Side-chain replacements in a nanobody designed against TsaE

The target is the tRNA threonylcarbamoyladenosine biosynthesis protein TsaE from Hahellaceae.

Target sequence: MKVIIDTISALDQFAAVCAAKLQLVMNQTGLVTVYLKGDLGSGKTTFSQHLLKHFGFAGNVKSPTYTLVETYELDTLSVNHFDLYRLDDPEELEYMGIRDYFVVPDQEPAQGLRRALLNVVEWPERGQEVLPSPDISLCFSFDGHRRTVTLDEAADTLTQDIAQTLQENTDVAIQ

Starting nanobody, numbered sequentially rather than by an antibody scheme: EVQLVESGGGLVQAGGSLRLSCVASGITIRNYPMAWYRQPPGNERDWVATINGSNKVYADSVKGRFTVSRDNAKNTLYLQMNSLEPEDTATYYCWDLTNVIWGQGTLVTVSS

A model of the two together, with the target as the first chain:
């Protein structure tokens, strides 16, 4: 499935639908993982910025290219934003304890609810041997002066729900 | 059936204020991320503000002038618009992000 991103409005509406559908997954499991693939300047960090704003994050989103991960805390959501562009050896992920970032939080009744976890991974192919399977994988590509986003078929139900919602209730074009 | 009905639009002079309302039915908005969008004449719909839980986020063009809020008892989303500018002229829509449903829109015209 290919989503056409020719304007900031299209990117925003796409990110808003993604936020809505990812929230449903987090409500069920407590954890959702999103892979962002594509070359430098293809729109991965800009998409992340729009995605997080629809979860209520008011700050600036910058790719953590040197630190590998940046964490954001919201009321009901914790976000781990990974950028693996500079990862030389996947074992570096083991040394940082990356598997702990993908563990469903323990359910605790004290003081109410645990925060759901959203993991956003840029350049996931650099850690392929270590990273878990994502709930959705987005591949950002250039198409002349516009950009496209291809959704990985591995997330069949979620991908279909996003596609149907985009077609029925947004101005975003799909091929 | 989920339905969103916007109201409160109208003609206002630059520097003026308006409060838009979006009354929801078929959902309880307390548990849903909600947004305001606007469509200037001849243009695409632009994001204005999002409210998710207690978190509020605004487009740079409206920060400090617009405030999104909700009244859960009335199942109503609000947009308080202050220091209005001619560039704020648009049809304003509320959007239920979970069901991805738009309201009918309410027109705001800001004259200079």
């Amino acid at each position: 499935m290919k989503v056409i991103i020719d304007t900031i409005s299209a990117l925003d509406q796409f990110a808003a639908v993604c936020a809505a559908k990812l929230q449903l997954v987090m409500n069920q499991t407590g954890l959702v993982t999103v892979y962002l693939k594509g070359d430098l300047g293809s729109g991965k960090t800009t998409f992340s910025q729009h995605l997080l704003k629809h979860f209520g994050f008011a700050g600036n989103v910058k790719s953590p290219t040197y630190t590998l991960v940046e964490t954001y805390e919201l009321d009901t959501l914790s976000v781990n934003h990974f950028d693996l562009y500079r990862l030389d050896d996947p074992e570096e992920l083991e040394y940082m304890g990356i598997r702990d970032y993908f563990v469903v939080p323990d359910q605790e009744p004290a003081q109410g609810l645990r925060r759901a976890l959203l993991n956003v991974v840029e350049w996931p192919e650099r850690g392929q041997e270590v990273l878990p399977s994502p709930d959705i994988s987005l591949c950002f590509s250039f198409d002349g002066h516009r950009r496209t986003v291809t959704l990985d078929e591995a997330a069949d139900t979620l991908t279909q729900d996003i596609a149907q919602t985009l077609q029925e209730n947004t101005d975003v074009a799909i091929q | 059936e989920v339905q969103l009905v916007e109201s409160g639009g109208g003609l206002v002079q630059a520097g003026g204020s308006l409060r838009l309302s979006c009354v929801a039915s078929g959902i309880t908005i307390r548990n849903y991320p909600m947004a305001w969008y606007r469509q200037p004449p001849g243009n695409e719909r632009d994001w204005v503000a999002t409210i998710n839980g207690s978190n509020k986020v605004y487009a740079d063009s409206v920060k400090g002038r617009f405030t999104v809020s909700r009244d859960n008892a009335k199942n109503t989303l609000y947009l308080q618009m202050n220091s209005l500018e001619p560039e704020d002229t648009a049809t304003y829509y509320c959007w239920d992000l979970t069901n991805v449903i738009w309201g009918q829109g309410t027109l705001v015209t800001v004259s200079s």

All structures and effects on binding described here come from computation, not from experiment.

1. The variant N55T/T98D is a much poorer predicted binder than the starting design, which serves as the template. In CDR2, threonine 55 rests against target G56 just as asparagine did. In CDR3, T98 grazes target A20, K21 and L24, whereas aspartate keeps only the faint contact with L24. A charge may be unwelcome beside this partly nonpolar helical surface, but the contacts change too little to explain the loss, and neither replacement can be blamed alone.

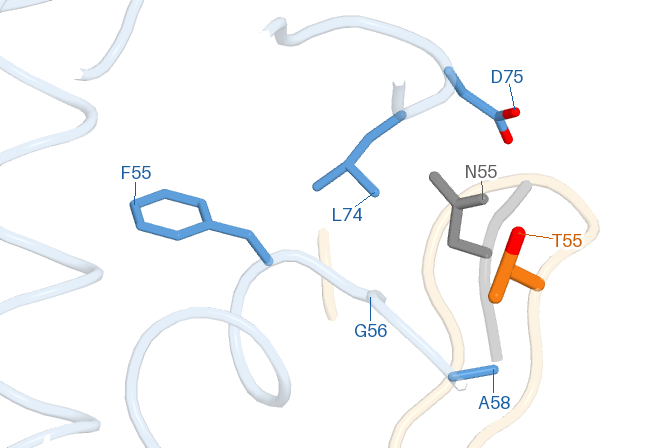
N55T near target F55, G56, A58, L74 and D75, with the old side chain in gray, the new one in orange and target residues in blue. Here and below, any dashes link polar atoms that lie close in one sampled model; the text follows the consensus of the predictions, so the two can differ.

2. N52D, in CDR2, makes the nanobody far less likely to bind, by the model. The template's asparagine hydrogen-bonds to the backbone of target H54 and lies against target F55, while the variant cannot be placed reliably on the target. Aspartate has nearly the same shape but is charged and lacks the amide hydrogen donor, so it probably suits a site among backbone carbonyls badly.

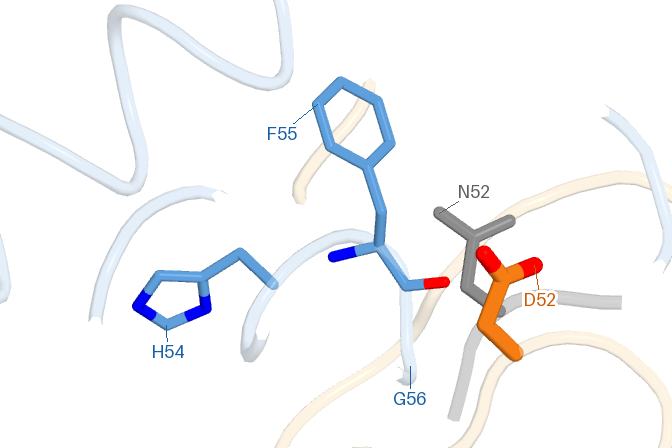
N52D beside target H54, F55 and G56.

3. With V100K in CDR3, the design is a much poorer predicted binder. Valine leans on target T165, and its backbone hydrogen-bonds to target N169. With lysine, no dependable complex emerges. A long, charged side chain may be hard to accommodate where the binder's backbone approaches the target so closely.

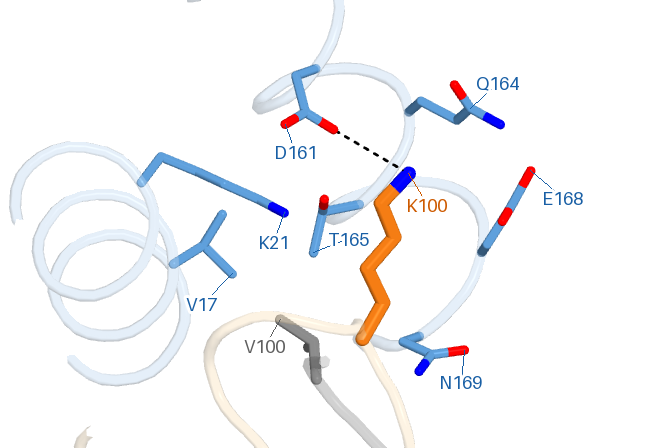
V100K among target V17, K21, D161, Q164, T165, E168 and N169.

4. N52Q yields a poorer predicted binder. Glutamine retains the contact with target F55, but its hydrogen bond goes to the backbone of target G56 instead of H54, and binder W47 loses its contact with H54. The amide survives, yet the extra methylene seems to carry it past its original partner. Length appears to matter here as well as chemistry.

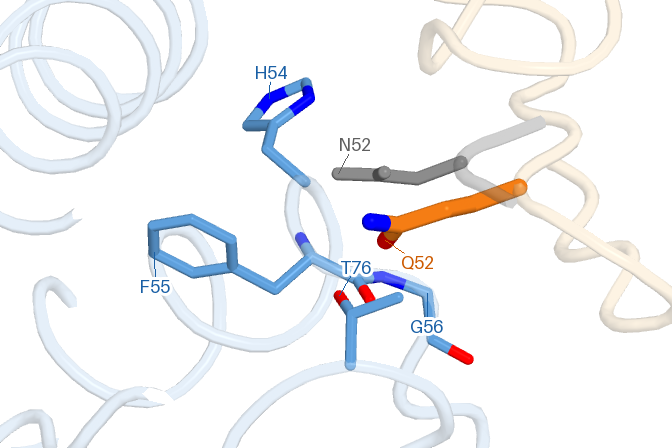
N52Q with target H54, F55, G56 and T76.

5. By the model, the CDR3 variant W95Q is far less likely to bind. Tryptophan spreads across target Q13 and A16 in a helix and T170 in a loop, whereas glutamine leaves the binding arrangement uncertain. The broad indole ring probably joins these separate parts of the surface in a way that a narrow polar chain cannot.

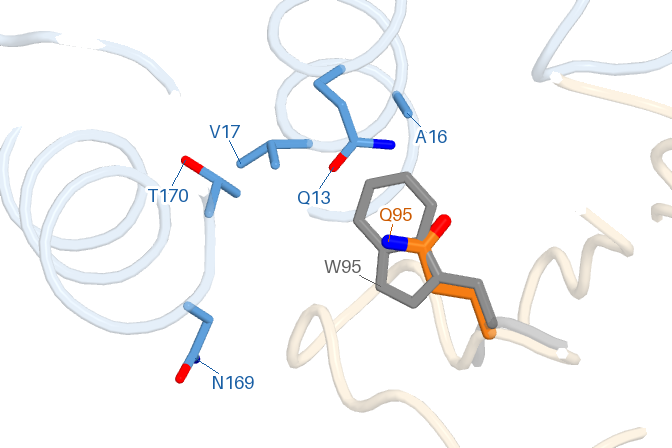
W95Q facing target Q13, A16, V17, N169 and T170.

6. L97G, also in CDR3, is a poorer predicted binder. Leucine sits against target A16, while glycine only brushes target A20. The small alanines leave a nonpolar patch on this helix for a binder side chain to cover. Removing the leucine likely uncovers it and may also loosen the loop.

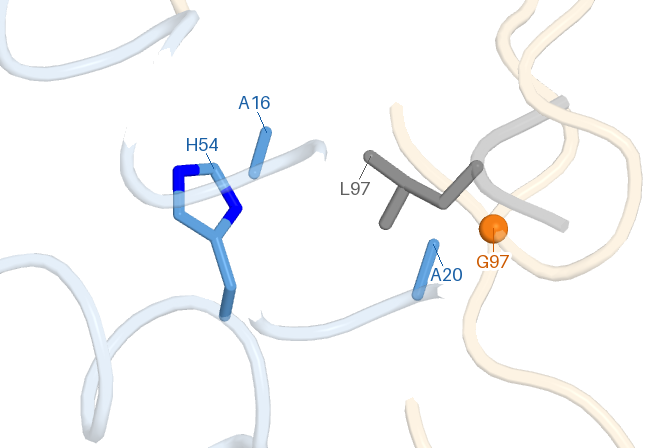
L97G near target A16, A20 and H54.

7. The pair V57S/N99W leaves the nanobody less likely to bind, by the model. In CDR2, valine 57 lies along target G56, F57 and A58. Serine keeps G56 and reaches target K53, hydrogen-bonding to its backbone, but gives up F57 and A58. Position 99 in CDR3 has no lasting target contact with either side chain. Elsewhere, binder N52 gains a hydrogen bond to target Q23 and binder N55 one to the backbone of target D75, while binder V100 loses its backbone bond to target N169. The new bonds may not repay the lost contacts, though the effects of the two replacements cannot be separated.

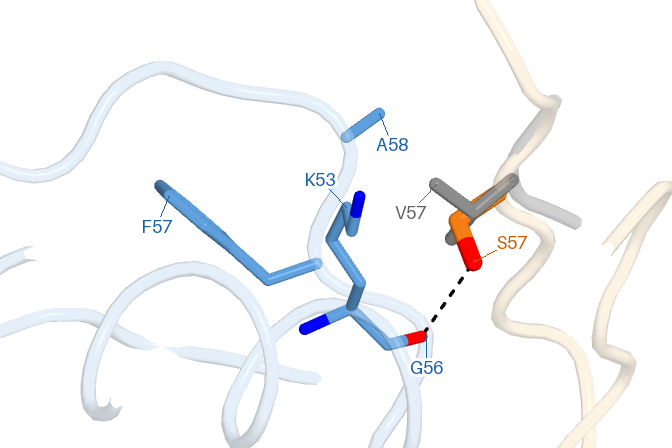
V57S alongside target K53, G56, F57 and A58.

8. S54R, in CDR2, is about as likely to bind as the template, by the model, and is not retained. Serine hydrogen-bonds to target D75, whereas arginine only skims it and forms no salt bridge despite its opposite charge. Binder V100 gains a contact with target V17. The serine's bond seems dispensable, perhaps because water can readily take its place.

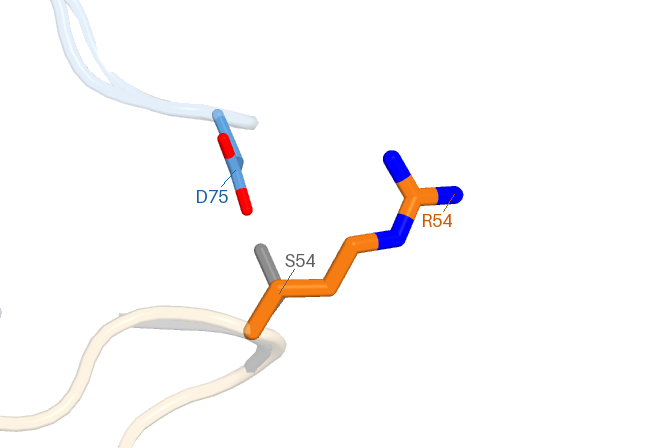
S54R next to target D75.

9. Combining N52D/K56G in CDR2 gives a much poorer predicted binder. In the template, N52 engages target H54 and F55, and K56 makes only glancing contact with target A58. The variant has no trustworthy placement. Since N52D alone behaves the same way, this shows only that glycine at position 56 does not rescue it.

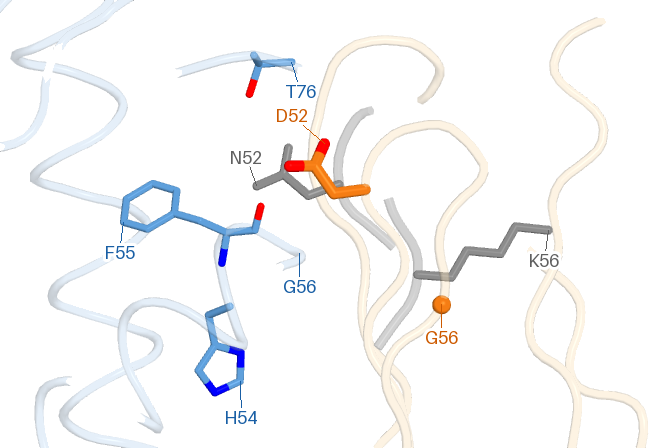
N52D/K56G near target H54, F55, G56 and T76.

10. L97T is less likely to bind than the template, by the model. Threonine meets target A20 instead of A16, and framework residue Y37 no longer rests against target D12. Like glycine, this shorter, more polar residue fails to reproduce leucine's fit on the helix, and the effect seems to spread to the framework.

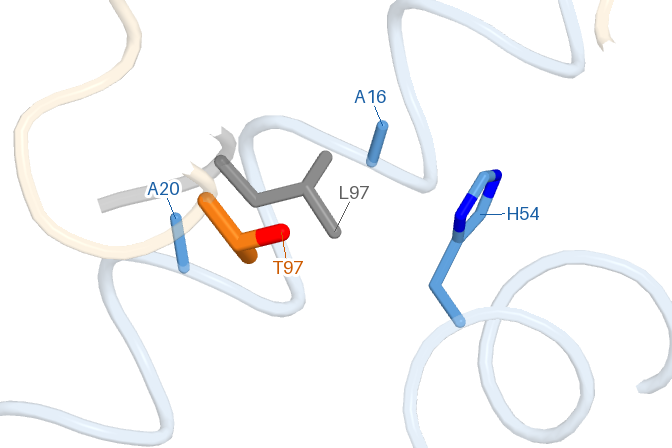
L97T beside target A16, A20 and H54.

11. The variant S54M/V57T is a better predicted binder and becomes the template. Methionine 54 gives up the hydrogen bond to target D75 and scarcely meets that residue. Threonine 57 preserves valine's contacts with target G56, F57 and A58, and adds contact with target K53 and a hydrogen bond to its backbone. Binder N52 now also bonds to target Q23, while binder T98 settles against target L24 and bonds through its backbone to target K21. Threonine offers serine's hydroxyl with valine's branched shape, a plausible reason for the gain, although neither replacement is tested alone.

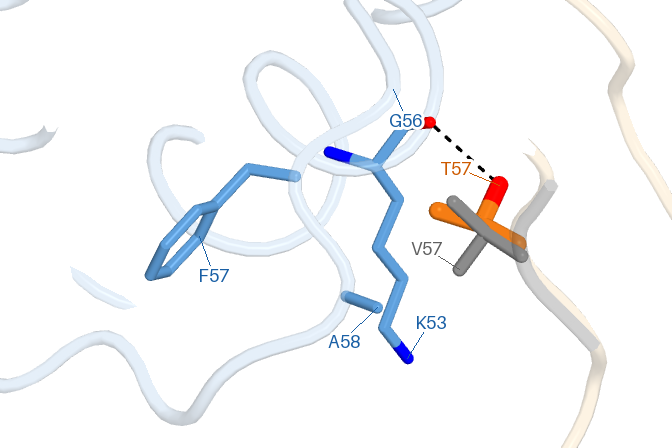
V57T alongside target K53, G56, F57 and A58.

12. Introducing G53I into CDR2 produces a much poorer predicted binder. The glycine has no persistent target contact, yet with isoleucine the complex is no longer predicted with confidence, so lost contacts at this position offer no explanation. Glycine may permit a backbone turn, or leave space, that its neighbor N52 needs.

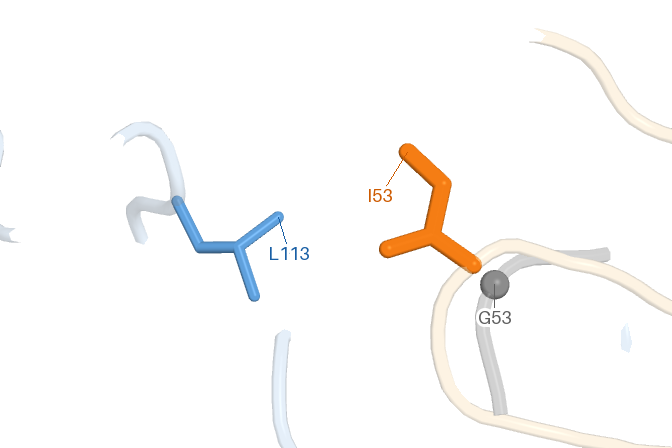
G53I with target L113.

13. N55K is far less likely to bind, by the model. Lysine keeps asparagine's contact with target G56 and extends to target D75, forming a salt bridge, while binder L97 loses the contact it has with target H54 in the current template. The local contacts do not account for so large a decline. An exposed salt bridge may be worth little if the fit elsewhere suffers.

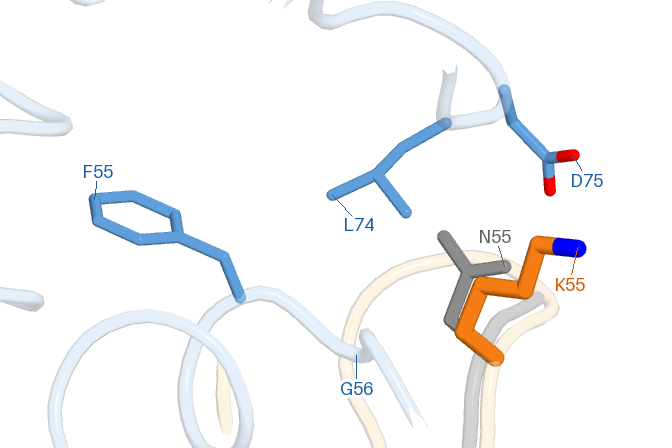
N55K near target F55, G56, L74 and D75.

14. Y32L, in CDR1, gives a better predicted binder and is carried forward in the template. Neither tyrosine nor leucine touches the target consistently, so the contacts leave the gain unexplained. An indirect effect on the arrangement of the binder's loops is possible.

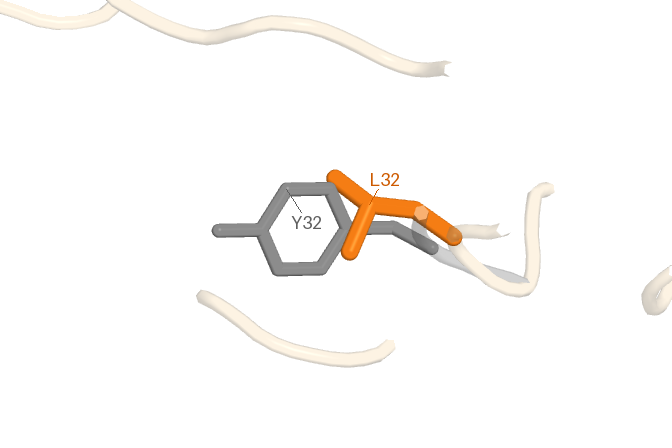
Y32L, with no target residue close enough to be drawn.

15. V100A is more likely to bind, by the model, and joins the template. By this stage valine contacts target V17, T165 and N169. Alanine keeps only N169, but binder P33 in CDR1 comes to rest on target A20. Together with the lysine result, this suggests that space at position 100 is limited and that a small residue lets the nanobody seat itself more favorably.

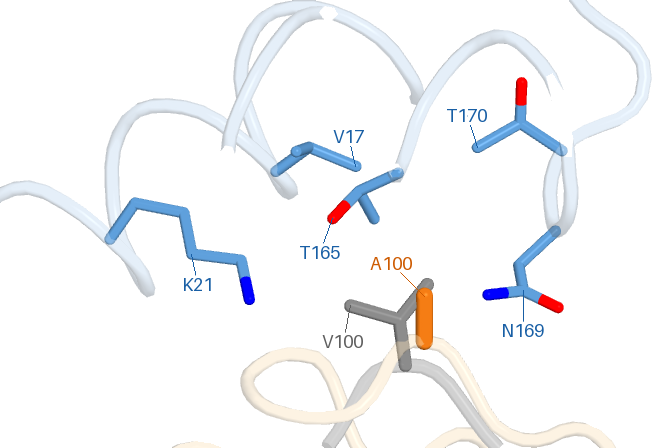
V100A among target V17, K21, T165, N169 and T170.

16. With N55H/L97Y, the nanobody is a poorer predicted binder. Histidine 55 adds target L74 and D75 to the G56 contact and hydrogen-bonds to the D75 backbone. Tyrosine 97 keeps leucine's contacts with target A16 and H54, adds A20 and hydrogen-bonds to H54. Binder A100 also gains a backbone bond to target N169. However, binder T50 loses its hydrogen bond to H54, and binder P33 and Y37 lose close contact with target A20 and D12, respectively. The larger rings may be displacing established interactions, though the share of each is unknown.

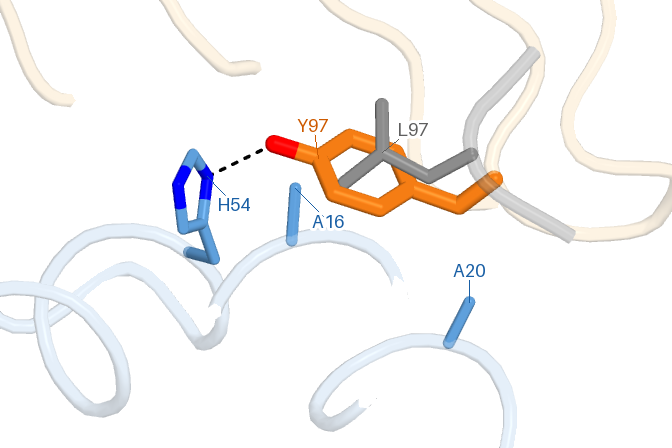
L97Y facing target A16, A20 and H54.

17. N52L makes binding far less likely, by the model. Leucine touches target A20 and F55 but cannot form asparagine's hydrogen bonds to target Q23 and the H54 backbone. The binder shifts: its T50 leaves target H54 and its Y37 loses close contact with target D12. New contacts from binder N55, L97 and T98 to the target's F55 backbone, A20 and T165, respectively, do not compensate. All the replacements tried here point to a need for a short, neutral amide.

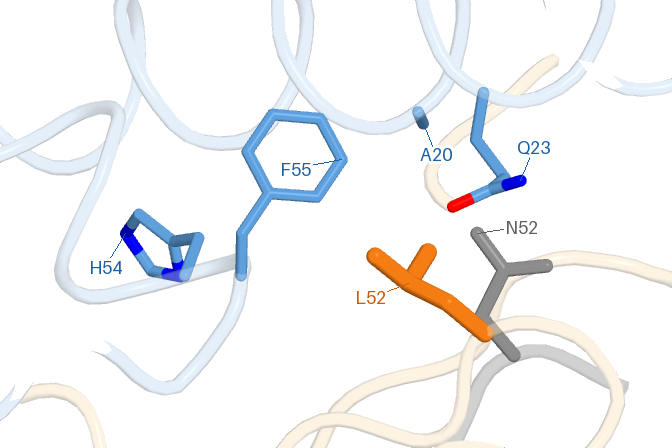
N52L near target A20, Q23, H54 and F55, with the old binder laid onto the new pose.

The best design overall is Y32L/S54M/V57T/V100A, a much better predicted binder than the starting nanobody, with a confidently modelled interface.

Final sequence: EVQLVESGGGLVQAGGSLRLSCVASGITIRNLPMAWYRQPPGNERDWVATINGMNKTYADSVKGRFTVSRDNAKNTLYLQMNSLEPEDTATYYCWDLTNAIWGQGTLVTVSS

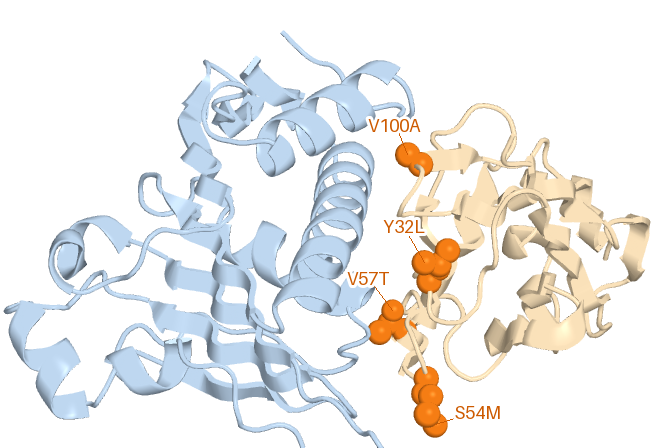
The final complex, with the target in pale blue, the binder in pale orange and side chains that differ from the start as orange spheres.

Against target Q23 and the K53 to A58 stretch, the predictions favor a CDR2 with asparagine at 52, glycine at 53, asparagine at 55 and, on the evidence of a paired replacement, threonine at 57. Against the helix bearing target Q13 and A16, they favor tryptophan at binder position 95 and a medium-sized aliphatic leucine at 97. Small alanine is preferred at binder position 100, beside target N169, and leucine at 32, away from the target, while position 54 appears tolerant. Binder Y37, E44, R45, W47, T50 and W102 complete the interface around target T7, S9, D12, H54 and N169, though none is varied here. The predictions argue against changing the charge, length or polarity of binder residue 52, adding bulk at 53, placing lysine at 55 or 100, shrinking 95 or 97, and gaining new contacts at the expense of those already made with target H54 and D12.